# Fitting a helical minibinder to a DUF370 protein

A surface that mixes greasy side chains, charged ones and stretches of strand poses a chemical problem: a binder has to cover the nonpolar parts without leaving buried polar groups short of partners. The target here, a DUF370 domain-containing protein from Chloroflexota, offered such a surface to a 94-residue helical minibinder. All structures and binding effects were computed rather than measured, and they could be mistaken.

Target sequence: MSSELIHVGFDNYLTLDRVLAVASPASAPMKRMVQRAKEQHRAIDLTSGRRTKAVVVMQEEWVTLIAITPETFHSRVSSMKHAAAD

Starting binder: SESVEEILLKIAKETLKIAKKVEKGEGSLKEIAKELFKIYKKYAKKLKEALPDLSDDEIKAIVLEAIDVTLEKRVPNKTVDKIMAYLKELIKNQ

Each mutant carried one substitution in the binder and was compared with the parent, the best design up to that point.

## The binder's third helix

The K73Q substitution sharply decreased the binder's predicted affinity. In the parent, K73 lay against the target's L16 and D17 and hydrogen-bonded to the backbone of D17 and V19, while its own backbone bonded to the target's K81. With glutamine, no reliable complex emerged. Backbone carbonyls welcome lysine's positive tip, and a shorter, neutral amide was probably a poor stand-in.

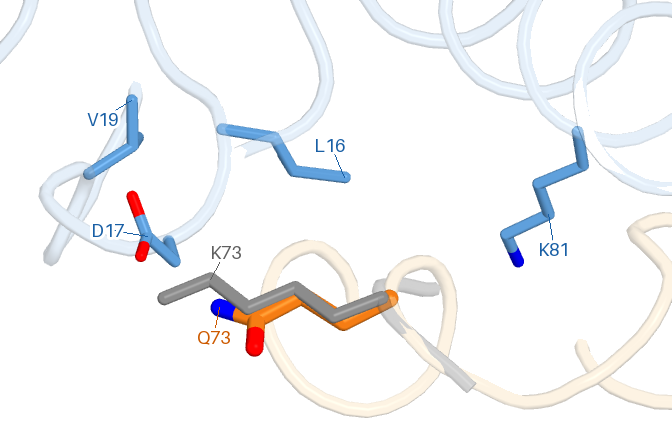
K73Q beside the target's L16, D17, V19 and K81, with the old side chain in gray, the new one in orange and target residues in blue. Here and below, any dashes link polar atoms that lie close in one sampled model; the text counts only contacts that most of the models share.

The computed binding call for E65H was a heavy loss. The binder's E65 had rested on the target's A21 and V22, hydrogen-bonding to the V22 backbone and to H74. The histidine mutant could not be placed with confidence, which suggested that a bulky ring without negative charge did not suit this spot.

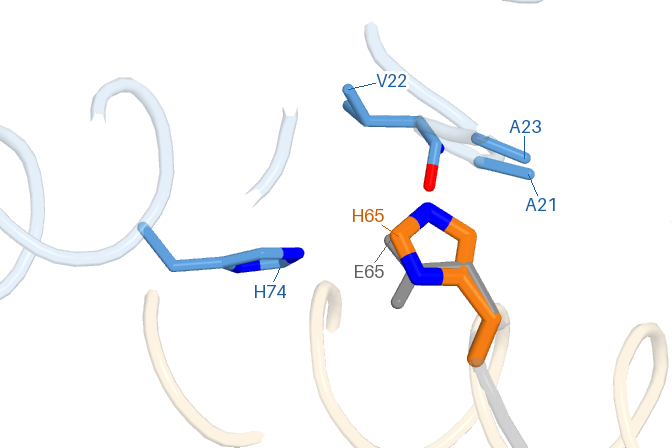
E65H laid onto the parent's pose, with the target's A21, V22, A23 and H74.

With I62L, binding was predicted to be greatly improved. Isoleucine had touched the target's P29, whereas leucine reached M33. The binder's L54 also gained contact with the target's A28, and its E5 bonded to the backbone of the target's E60. Leucine branches farther from the backbone and sits more comfortably in a helix, either of which may have helped. This mutant became the parent.

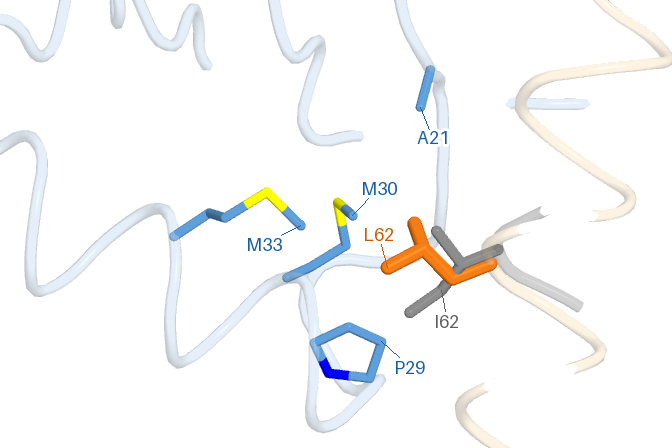
I62L with the target's A21, P29, M30 and M33.

After L62V, the complex was expected to form less readily. Valine fell back from the target's M33 to P29, and the binder's L54 lost A28. Like isoleucine, valine branches right next to the backbone, so shape seemed to matter as well as greasiness.

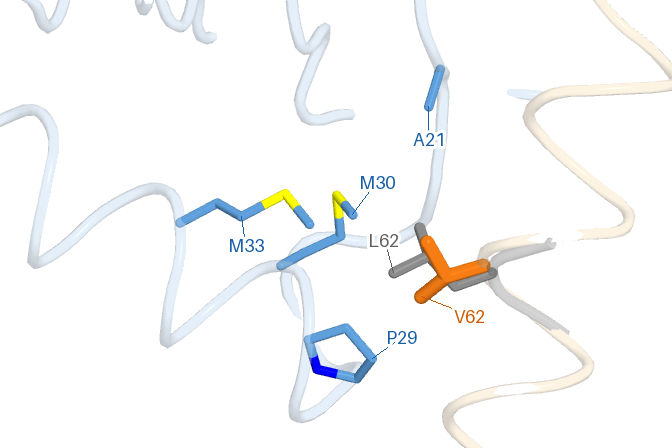
L62V with the target's A21, P29, M30 and M33.

The E72D mutant underperformed the parent by a wide margin in the predictions. The binder's glutamate had both leaned on and hydrogen-bonded to the target's H74. Aspartate instead touched the target's V77 and bonded to K81 through its backbone. Since the charge was unchanged, the likely problem was that a chain one carbon shorter could not reach the histidine.

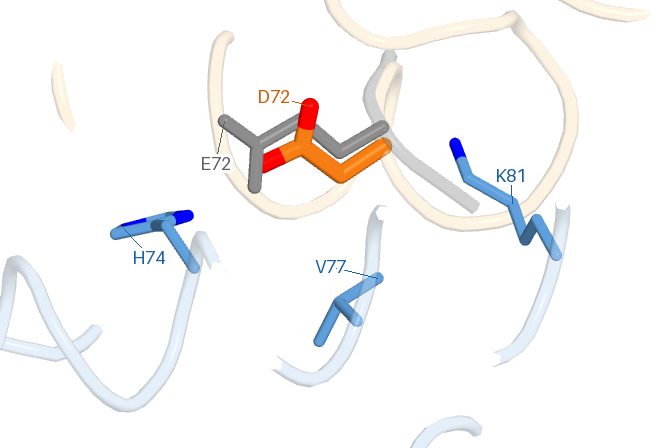
E72D with the target's H74, V77 and K81.

When the binder carried E65K, its modelled affinity fell steeply. As with histidine, no trustworthy arrangement replaced the glutamate's contacts with the target's A21, V22 and H74. Lysine reverses the charge and cannot accept a hydrogen bond, a plausible mismatch for a site that had held a carboxylate.

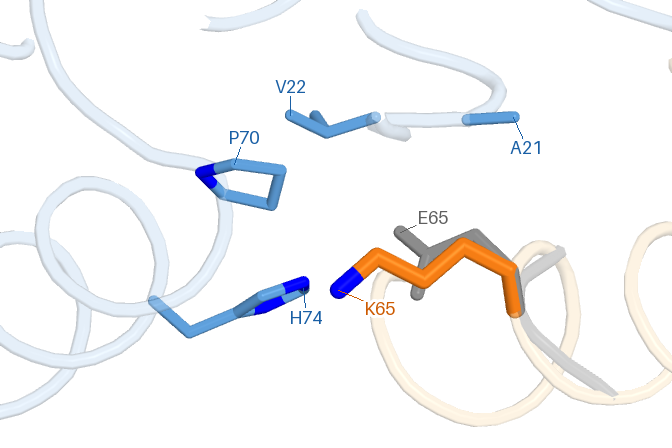
E65K laid onto the parent's pose, with the target's A21, V22, P70 and H74.

## Around the target's H74

V75S did not appreciably alter the predicted affinity, and the parent was kept. Neither valine nor serine in this binder loop made lasting contact with the target. The binder's L62 lost touch with the target's M33 at no evident cost, so that contact alone probably did not explain leucine's advantage.

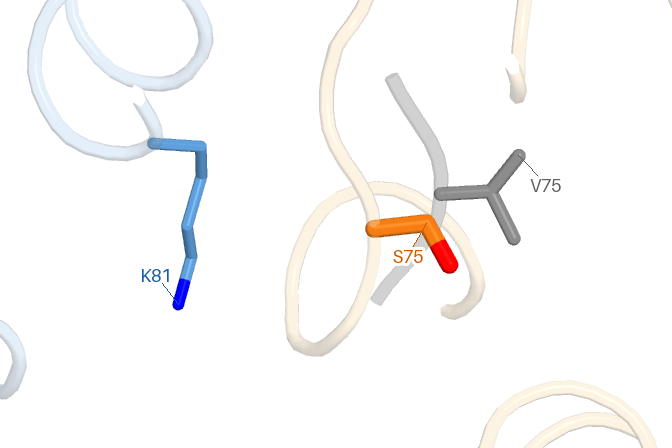
V75S with the target's K81.

For E65D, the computed call was essentially no change, and glutamate stayed. Aspartate only grazed the target's V22 and A23, giving up the hydrogen bonds to V22 and H74. Elsewhere, the binder's E58 settled against the target's A28 and P29, its L62 shifted from M33 to P29, and its V69 left H74. The new contacts may have compensated. Set beside histidine and lysine, the result also suggested that a modestly sized acid mattered more at position 65 than any particular bond.

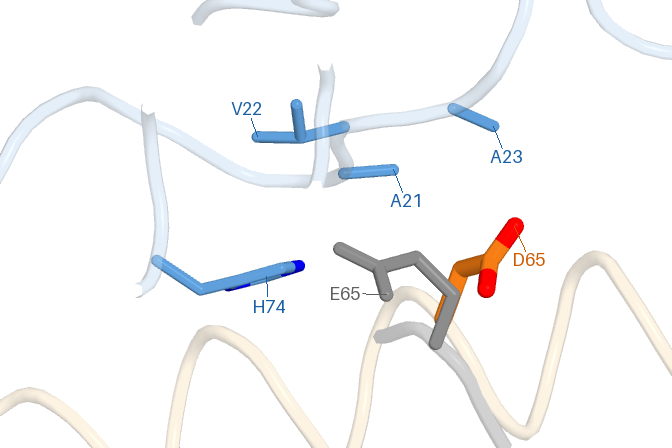
E65D with the target's A21, V22, A23 and H74.

N77Q was predicted to improve binding. Both amides, in the binder's fourth helix, rested against the target's S78, so the contacts did not explain the gain. Glutamine generally favors helices more than asparagine does, which may have contributed. The substitution joined I62L in the new parent.

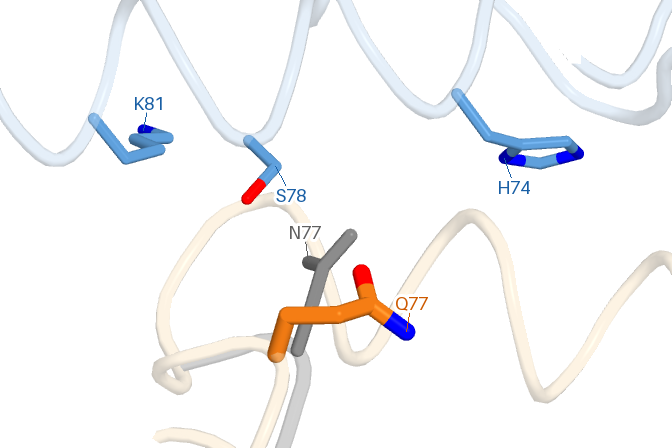
N77Q with the target's H74, S78 and K81.

With V69N, the modelled complex formed far less readily. The binder's valine had sat against the target's H74. Asparagine turned to L20 and hydrogen-bonded to the backbone of V19 and L20. The binder's E5 also gained a salt bridge to the target's R36, and its K73 a bond to the L16 backbone. These additions apparently could not repay the loss of a nonpolar neighbor for H74 and the cost of taking an amide out of water.

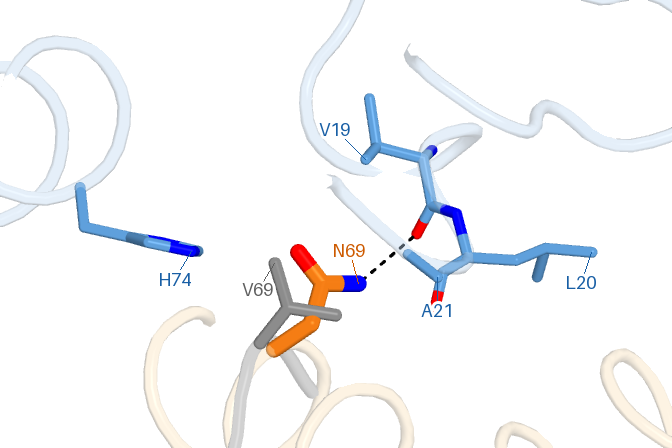
V69N with the target's V19, L20, A21 and H74.

## The first helix and its neighbors

The E5N mutant outperformed the parent in the predictions. The binder's E5 had pressed against the target's E61, putting like charges together. Asparagine kept that contact without the charge and hydrogen-bonded to the target's backbone at M58, E60 and E61. The binder's S3 gained a bond to E61, while its K73 bonded to the target's L16 backbone and stopped resting on D17. Relieved repulsion and better backbone pairing probably both helped, and E5N was carried forward.

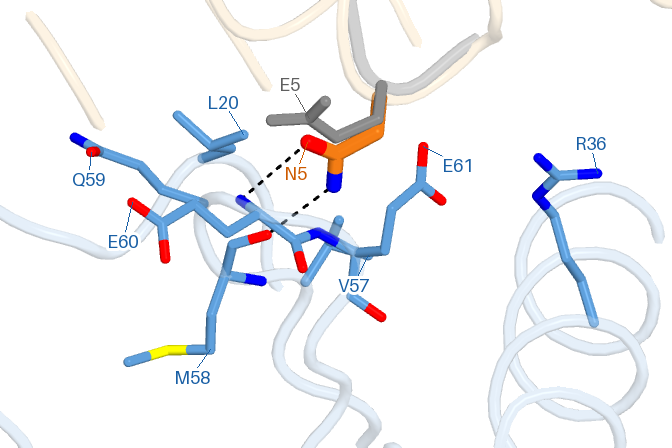
E5N with the target's L20, R36, V57, M58, Q59, E60 and E61.

With D68H in the binder's third helix, the expected affinity held about steady. Aspartate had only brushed the target's H74, and histidine made fuller contact with it. The extra contact brought no clear benefit, so the parent stood.

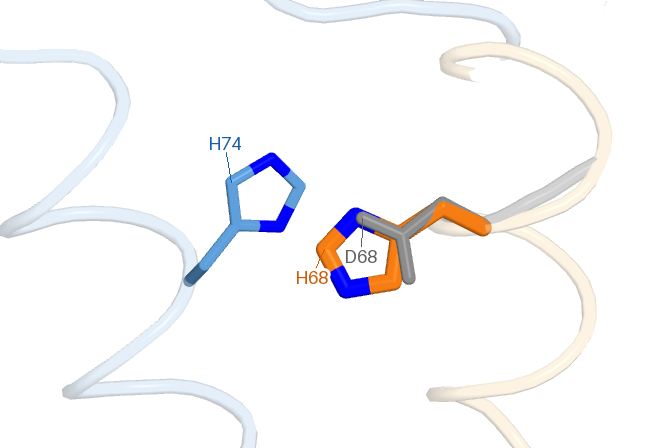
D68H with the target's H74.

V4T likewise left the predicted affinity much as it was, and it was not adopted. Valine and threonine both lay against the target's M33. They have nearly the same shape, and this spot near the binder's N-terminus evidently had room for a hydroxyl.

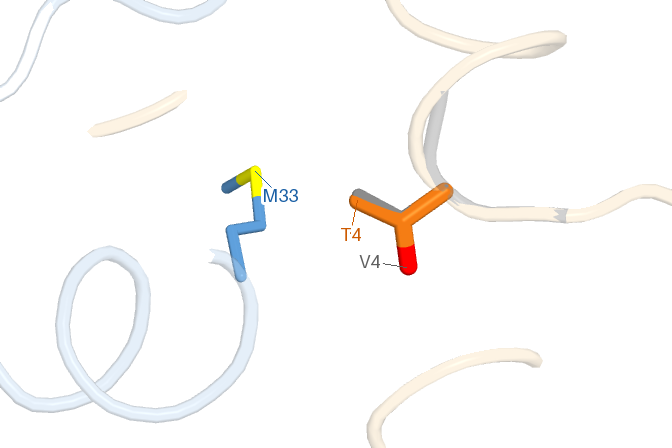
V4T with the target's M33.

## Nonpolar contacts across the first and third helices

The computed verdict on L8I was a large loss. Both side chains touched the target's L20 and M33, but the surroundings changed. The binder's S3 lost its bond to the target's E61, N5 its bond to the E60 backbone, and L9 its contact with Q59. The binder's V69 picked up the target's L20, and its K73 regained D17. Isoleucine's early branch may have nudged the first helix away from its polar partners.

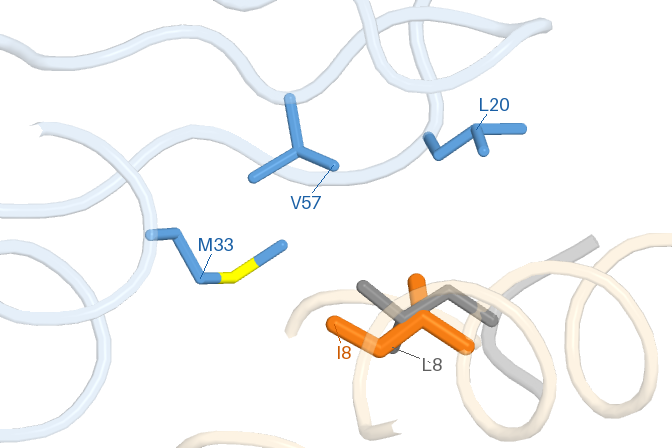
L8I with the target's L20, M33 and V57.

V69D was predicted to compromise binding severely. Where the binder's valine had met the target's H74, aspartate left no credible bound arrangement. Together with asparagine, this pointed to a position that tolerated polar groups poorly, whether charged or neutral.

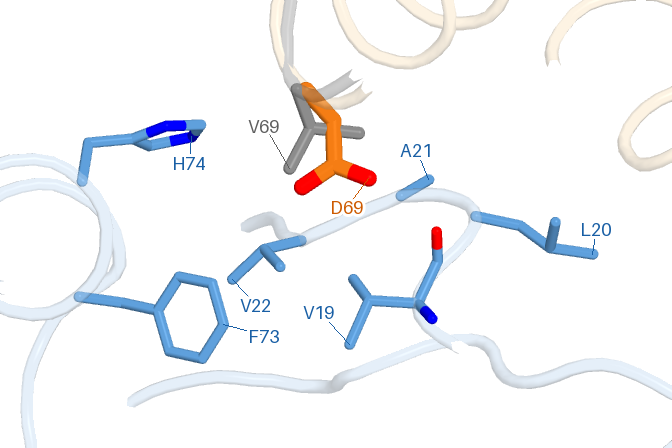
V69D laid onto the parent's pose, with the target's V19, L20, A21, V22, F73 and H74.

After the reversion L62I, the complex was expected to form less readily. In this parent, leucine spanned the target's P29 and M33. Isoleucine kept only P29, and the binder's K73 lost its bond to the target's L16 backbone. The preference for leucine's shape thus seemed to persist alongside the later substitutions.

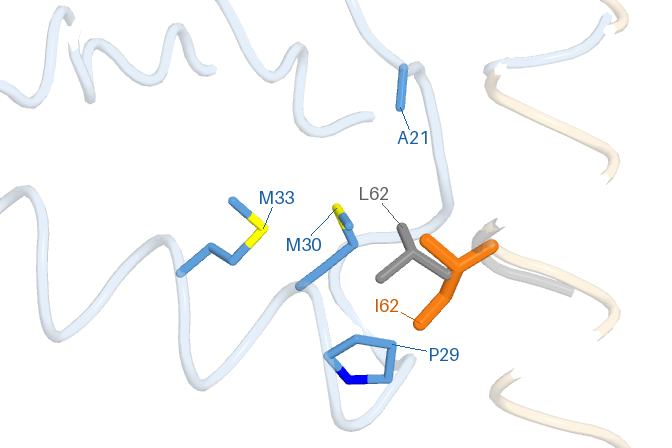
L62I with the target's A21, P29, M30 and M33.

## What the target wants

The best design combined E5N, I62L and N77Q. It had a confidently modelled interface and was predicted to bind far better than the starting binder.

Final binder: SESVNEILLKIAKETLKIAKKVEKGEGSLKEIAKELFKIYKKYAKKLKEALPDLSDDEIKALVLEAIDVTLEKRVPQKTVDKIMAYLKELIKNQ

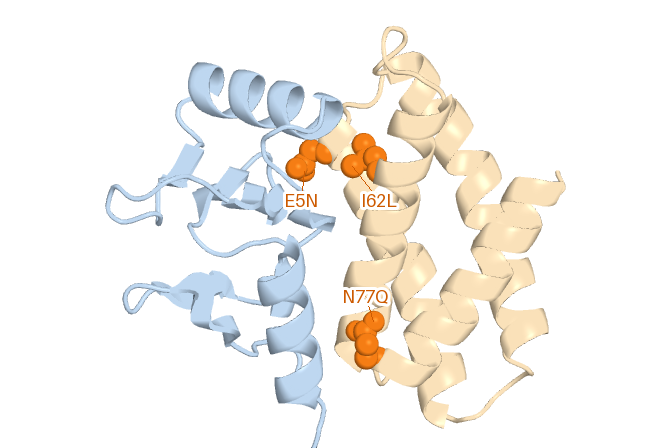
The whole final complex, with the target in pale blue, the binder in pale orange and the side chains that differ from the start as orange spheres.

The predictions favored a third helix with an acid at binder position 65, near the target's V22, and with nonpolar V69 and full-length E72 against the target's H74. They also favored lysine at 73, reaching the target's backbone around L16 and V19. Histidine or lysine at 65, asparagine or aspartate at 69, aspartate at 72 and glutamine at 73 all carried large predicted penalties.

Around the target's L20, P29 and M33, the predictions favored leucine at binder positions 8 and 62. Isoleucine at either position, or valine at 62, fared worse. Beside the target's E61, neutral asparagine able to pair with the backbone was preferred to glutamate at binder position 5, and glutamine was preferred to asparagine at 77 for less certain reasons. Binder positions 4, 68 and 75 tolerated the substitutions tried. The binder's L9, L54 and D53, the last in a salt bridge with the target's R32, also stayed in the interface, but their importance went untested.